Client: The target is a phospholipase/carboxylesterase/thioesterase domain-containing protein from Chloroflexota, possibly just one domain of it.

Target sequence: MSSSKNLKYMAVVPENFSITEDSSVLFLMHGYGSHMGDLASLAGLIRNGSHLMICPNAPLSLQLGFNQTGFSWGNYEDQENYTNDINVSSERAFSTIDSAKSQYGFNDSNLIIGGFSQGGSMALRMGFTKNRKFKGVMALSTILREDHQSYIQRSDIPIFVSHGTNDKVLEIKEGRYINETLKSRNIDVTYKEYAMAHEITRDCISDLSNWIDTLGVE

Starting minibinder: KKPVKIATDIKTGQRFFLKVLDGDDSDSDEEVEDDPLILKILHSAKEKGHVLEFFDEDGDLILTINLN

The predicted pose of the binder on its target:
Amino acid sequence: MSSSKNLKYMAVVPENFSITEDSSVLFLMHGYGSHMGDLASLAGLIRNGSHLMICPNAPLSLQLGFNQTGFSWGNYEDQENYTNDINVSSERAFSTIDSAKSQYGFNDSNLIIGGFSQGGSMALRMGFTKNRKFKGVMALSTILREDHQSYIQRSDIPIFVSHGTNDKVLEIKEGRYINETLKSRNIDVTYKEYAMAHEITRDCISDLSNWIDTLGVE
Amino acid sequence: KKPVKIATDIKTGQRFFLKVLDGDDSDSDEEVEDDPLILKILHSAKEKGHVLEFFDEDGDLILTINLN
């Protein structure tokens, strides 16, 4: 019964990996209609490939067209089940975090929980739970849904927020709203805009890497 | 039947990379070398010395890819 709660995931394990108190581990959730491999491609770029990266596969299958399968944390076309599916996805993502903690020997104080697009919305919903103190949160090209704001239950975890000014999937106002809302809750927000679409650019990866370096430095 | 380029086979979680790792840009796999996600992950892993480890829903390690 405990075994059926996890998500499938891939881990990108750096050479000579070992966990210390100051280590950072990335748990990155992919966007709507994608899969666990999508963000894993960033592993070699973020801080020159020095972090353990955990990329879970979202639980809901989507038909994306002819012979194409993707995955989601909640199906936008199934509004009746959406809230429950997001709740279940969140529970399974936390279970997966706990499984990965056991597998690799890290603690919540090492973990940066993040994601892109729908996965970023999941990170916002999950990253500020009052019962767990993560090292940081990453919310990339995403939205803070009104019905997710009640899940932001603490303010002592730093967050990196990024958004493309030319994003036509989630317009720049969504990123600006996240920045303003979280700052109003006294959260330490690093907010960056880039001249990009719905994507993650090298400049974003560079700033993200530098931001990670600031975590745990007083 | 379904072309599974880089996704985990939902039933087994195995061997979907082997079909992509054919390494041949034959007409059946045209466009793979342009920006195939799986090849990008594998190239980065080889360059950085990364090991890829895959886990099923039970938390069991089911596949390891070590290109070092």

Consultant: Every structure and binding outcome here is a computational prediction, and none comes from an assay.

Client: What does H50T do to the binder?

Consultant: It is predicted to be severely damaging. The binder's H50 sits in a loop, lies against target V12, V13, P14, A43 and G49, and hydrogen-bonds to the G49 backbone. With threonine, no reliable bound structure emerges. Its short, branched side chain probably cannot fill that space and reach the backbone as the ring does. The starting sequence remains the working design.

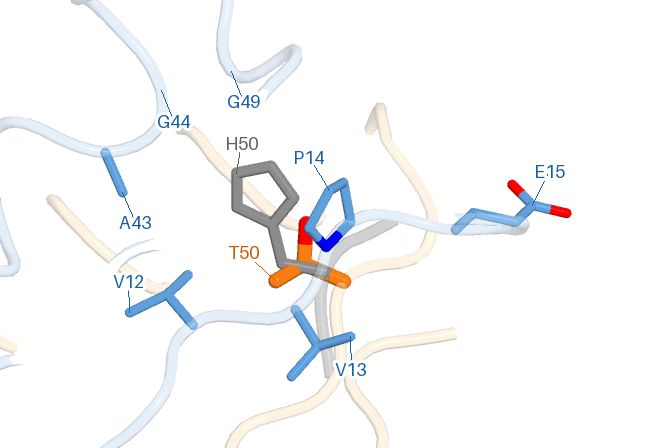
H50T near target V12, V13, P14, A43 and G49, with the old side chain gray, the new one orange and target residues blue. In every panel, a dashed line is a polar contact in that particular model; some don't hold up in repeat predictions, and the text doesn't count them.

Client: What about I6V, in the binder's first strand?

Consultant: That is predicted to be tolerated, with no real change in binding. Neither isoleucine nor the smaller valine makes steady contact with the target. Binder H50 loses its packing on target A43, apparently at little cost. The substitution is not kept.

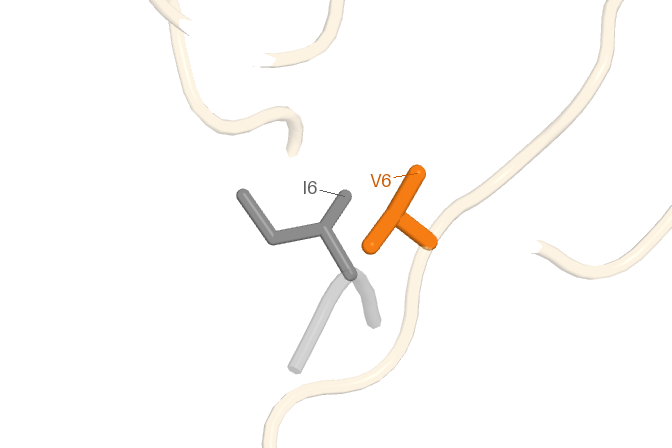
I6V, with the old binder laid onto the new pose and no target residue close enough to draw.

Client: How does K48L+F55L fare?

Consultant: This mutant is predicted to bind far more weakly. In the binder's second helix, K48 rests on target G44 and hydrogen-bonds to N48. In its second strand, F55 pairs backbones with target Y9 and packs against Y9, Q103 and Y104. The mutant cannot be placed with confidence. Leucine offers neither lysine's polar tip nor phenylalanine's flat ring, so either substitution could be responsible.

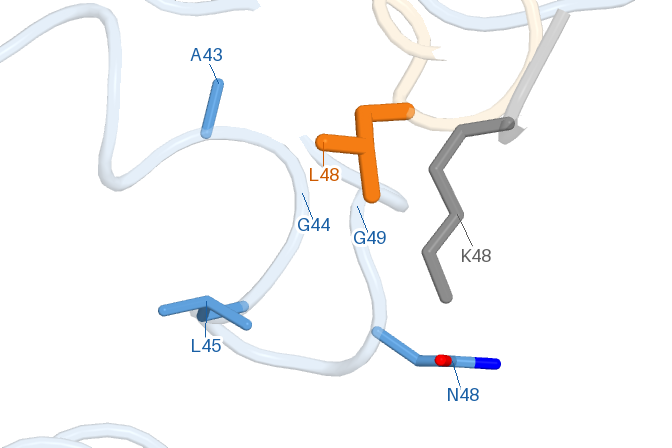
K48L near target G44, L45 and N48, with the mutant laid onto the earlier design's pose.

Client: And L37V+S44Y, both in the second helix?

Consultant: Predicted binding is about the same. Binder L37 packs on target G37 and D38, whereas the shorter valine only grazes them, along with H35 and S41. Meanwhile binder S44, which just brushes target G44, becomes a tyrosine that lies against G44 and L45. A loss and a gain may cancel, or neither may matter much. The working design stays as it is.

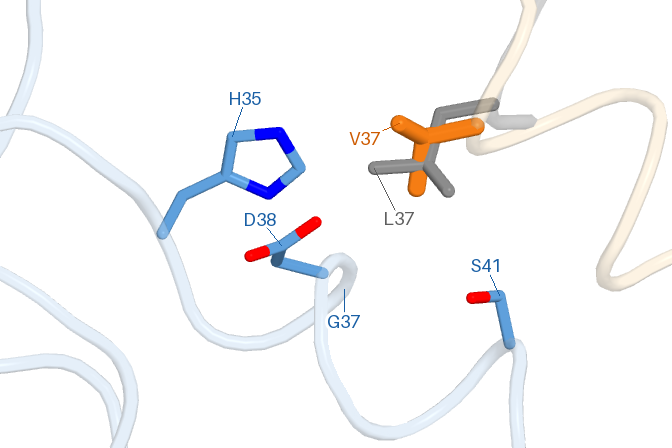
L37V beside target H35, G37, D38 and S41.

Client: What happens with T12S?

Consultant: It is predicted to be advantageous, and it becomes the working design. Position 12, in the binder's first helix, has no lasting target contact as either residue. Binder H50 loses its packing on target A43, but that also happens with I6V, so the contacts do not explain the gain. Serine generally suits a helix better than β-branched threonine, which might contribute.

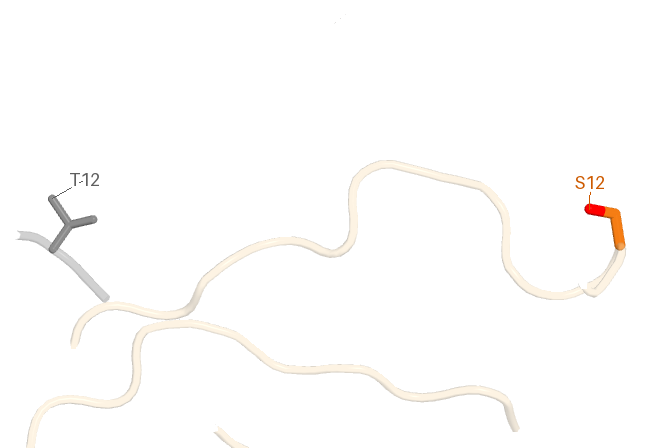
T12S, with the old binder laid onto the new pose and no target residue within drawing range.

Client: With S12 in place, what does E53P do?

Consultant: The substitution is predicted to be highly damaging. Binder E53 lies in the second strand, where it pairs backbones with target A11, packs on V13 and hydrogen-bonds to Y104. The mutant has no dependable pose. Proline lacks a backbone NH and fits poorly within a sheet, so it probably disrupts the strand pairing between the proteins, besides removing the polar side chain.

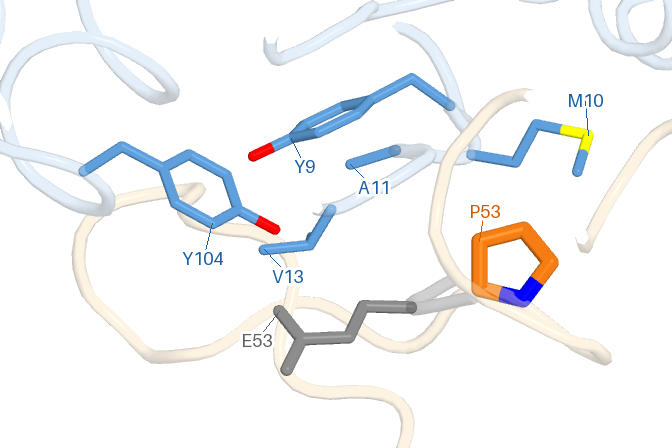
E53P near target A11, V13 and Y104, with the mutant laid onto the earlier design's pose.

Client: How does L52F+F55L compare, along that same strand?

Consultant: It is predicted to bind much more weakly than the working design. Binder F52 packs on target M10 and V12, as leucine does. Binder L55 keeps the backbone pairing with target Y9 and the packing on Y9 and Q103, but no longer reaches Y104. The binder's second helix also loosens, with K40 leaving target S41 and I41 leaving G37 and A40.

Extra bulk at 52 may push that helix away, or the missing ring at 55 may be the problem. Both mutants containing F55L do badly, but each carries another substitution, so its share is uncertain.

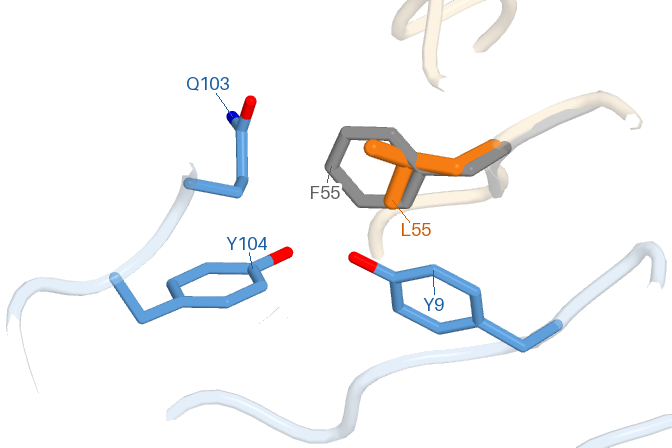
F55L beside target Y9, Q103 and Y104.

Client: What is the prediction for F16K+D22N, in the first helix?

Consultant: This mutant is predicted to bind far more tightly, and both substitutions join S12 in the working design. Neither position holds a steady target contact before or after, but their neighbours gain some. Binder F17 now packs on target M10, L21 packs on H35, and the V20 backbone hydrogen-bonds to K8. Elsewhere, binder E57 gives up its salt bridge with target R92.

Replacing a hydrophobic ring with lysine and removing a negative charge may help the first helix settle against the target. Since the substitutions come together, neither can take the credit alone.

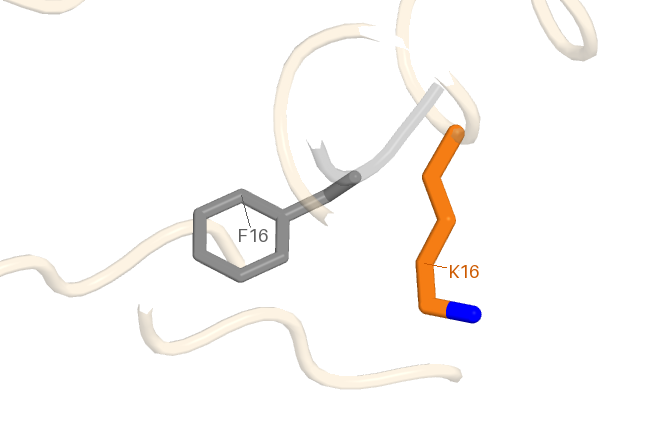
F16K, with the old binder laid onto the new pose and no target residue near enough to show.

Client: What about F17Y, next door?

Consultant: It is predicted to be damaging, so the binder keeps F17. Tyrosine preserves the packing on target M10 and adds a hydrogen bond to the G37 backbone. Binder L21 also gains target F71, and the salt bridge between binder E57 and target R92 returns. The contacts alone do not account for the setback. Possibly the hydroxyl pays more for shedding water than its new bond recovers.

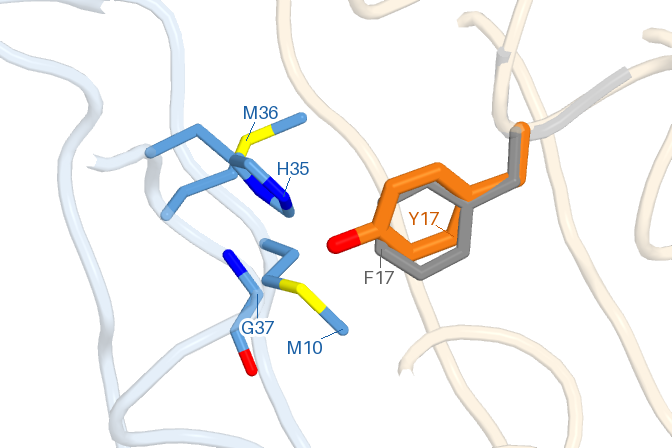
F17Y among target M10, H35, M36 and G37.

Client: And K40R+E53P?

Consultant: Much weaker binding is predicted. Binder K40, in the second helix, normally rests on target S41, while E53 engages target A11, V13 and Y104. The mutant yields no trustworthy complex. E53P has that effect by itself in an earlier design, so proline is the likely cause, and we learn little about arginine at 40.

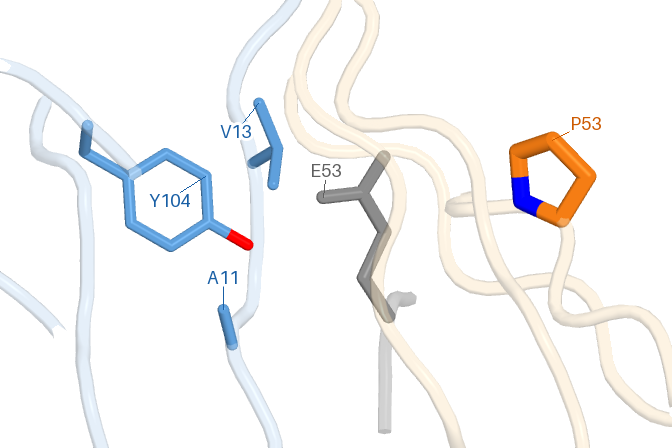
E53P beside target A11, V13 and Y104, with the mutant overlaid on the earlier design's pose.

Client: How does F55Y+G59D come out?

Consultant: The pair is predicted to be tolerated, with no clear gain, and is not carried forward. Binder Y55 retains the backbone pairing with target Y9 and the packing on Y9, Q103 and Y104, and adds a hydrogen bond to Y104. In the following loop, binder G59 only skims target N6 and S99, whereas aspartate packs on S99 and hydrogen-bonds to S99 and Q103. Such polar bonds may simply replace bonds to water. The result fits the idea that position 55 suits an aromatic ring.

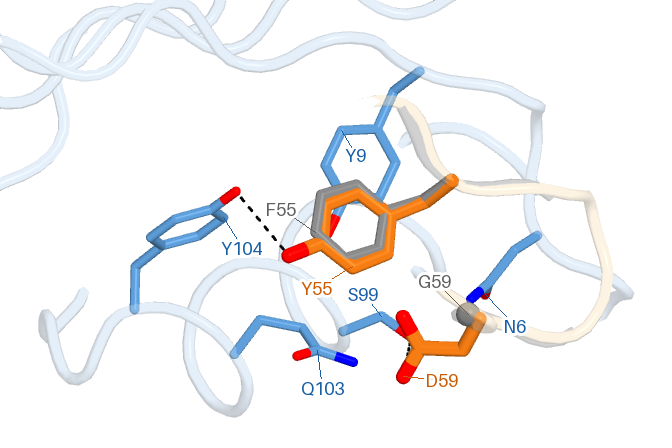
F55Y+G59D with target N6, Y9, S99, Q103 and Y104.

Client: What does L21A+E53D do?

Consultant: It is predicted to be very damaging. Binder L21 packs on target H35 and M36, and alanine loses that hold. Binder D53 keeps the pairing with target A11 and the bond to Y104, but drops the packing on V13.

The pose shifts too. Binder F17 leaves target M10, V20 loses its bond to K8, and H50 leaves V13. Binder H50 regains target A43 and E57 regains R92, evidently without making up the difference. Both side chains are shorter, and either could start the slippage.

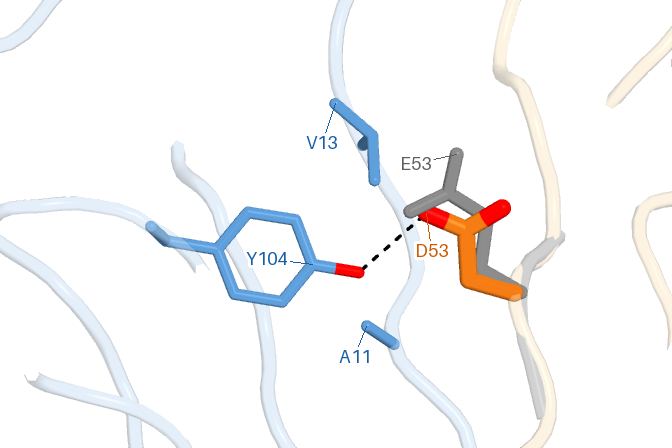
E53D beside target A11, V13 and Y104.

Client: What about G23D+E53H?

Consultant: The prediction is for essentially unchanged binding. In the loop after the binder's first helix, G23 hardly meets target K8, while aspartate forms a salt bridge with it. Binder H53 preserves the A11 pairing, V13 packing and Y104 hydrogen bond on the target, and also packs on Y104. Binder E57 gains salt bridges with target K5 and R92. These charge pairs bring no net benefit, perhaps because water competes for them, and the working design stands.

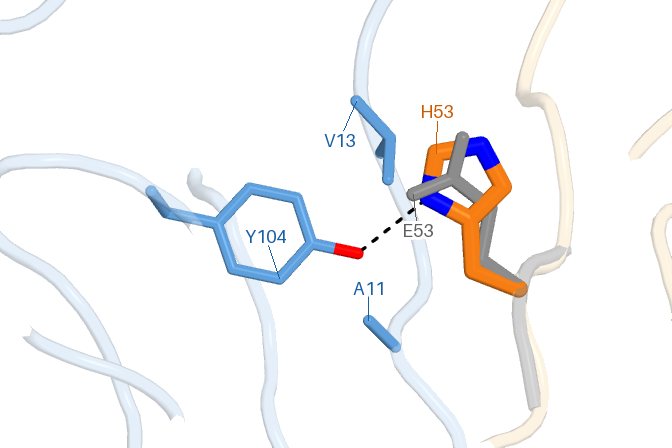
E53H near target A11, V13 and Y104.

Client: And I6K+E53H?

Consultant: This is also predicted to be tolerated, with binding about level, and is not adopted. Binder position 6 stays clear of the interface as lysine. H53 again pairs with target A11, packs on V13 and Y104, and hydrogen-bonds to Y104. Together, the histidine mutants suggest that position 53 can do without a negative charge if its reach and hydrogen bonding survive.

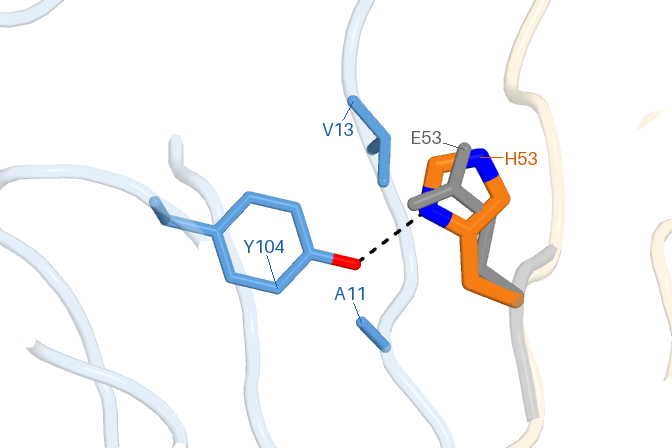
E53H with target A11, V13 and Y104.

Client: What happens with E57D?

Consultant: The mutant is predicted to bind about as tightly as the working design, which keeps E57. That binder loop residue lies along target K5, N6, L7 and K8 and pairs backbones with N6. The shorter aspartate retains only the backbone bond and the packing on L7, suggesting that glutamate's extra reach adds little.

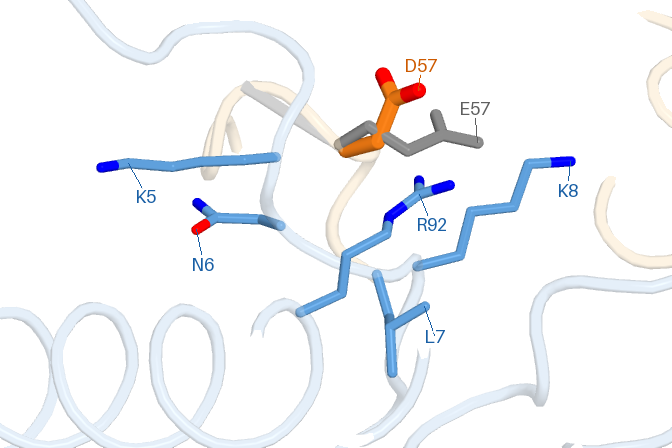
E57D near target K5, N6, L7, K8 and R92.

Client: How about V20I+L37I?

Consultant: Both together are predicted to be tolerated, without an advantage. Binder position 20 bonds to target K8 through its backbone, which isoleucine does just as valine does. Binder L37 packs on target D38, while isoleucine makes only glancing contact with H35, G37 and D38. As with valine there, a looser fit seems to cost little.

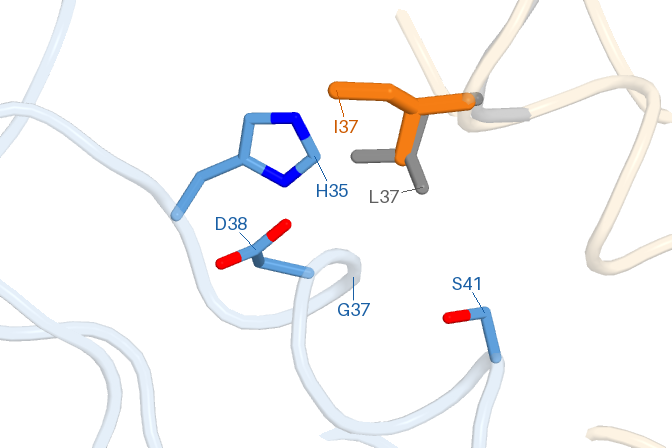
L37I beside target H35, G37, D38 and S41.

Client: Which design is best overall?

Consultant: The one carrying T12S+F16K+D22N. It is predicted to bind far more tightly than the start, with a confidently modelled interface, although none of its substitutions makes steady contact with the target.

Final sequence: KKPVKIATDIKSGQRKFLKVLNGDDSDSDEEVEDDPLILKILHSAKEKGHVLEFFDEDGDLILTINLN

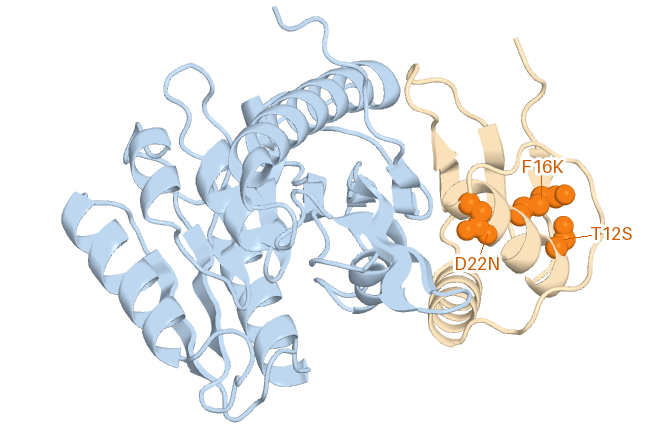
The whole final complex, with the target pale blue, the binder pale orange and side chains that differ from the start as orange spheres.

Client: So what does this target want from a binder?

Consultant: The predictions favor a strand that pairs binder V51, E53 and F55 with target V13, A11 and Y9, anchored by binder H50 against target V12 to P14 and G49. They favor glutamate or histidine at 53 and, less certainly, an aromatic ring at 55 against target Y9, Q103 and Y104.

Hydrophobic binder residues F17, L21, L52 and F54 cover the patch around target M10 and M36. The second helix adds I41 against target G37 and S41, and K48 bonding to N48, though neither is changed alone. Binder positions 6, 20, 37 and 57 look permissive, while S12 and the K16 and N22 pair appear to help indirectly.

The predictions argue against proline at 53, threonine at 50 and tyrosine at 17. They also disfavor shortening 21 and 53 together, and the tested combinations with leucine at 55. Extra hydrogen bonds and salt bridges are not enough by themselves, so preserving the strand pairing and the packing around it comes first.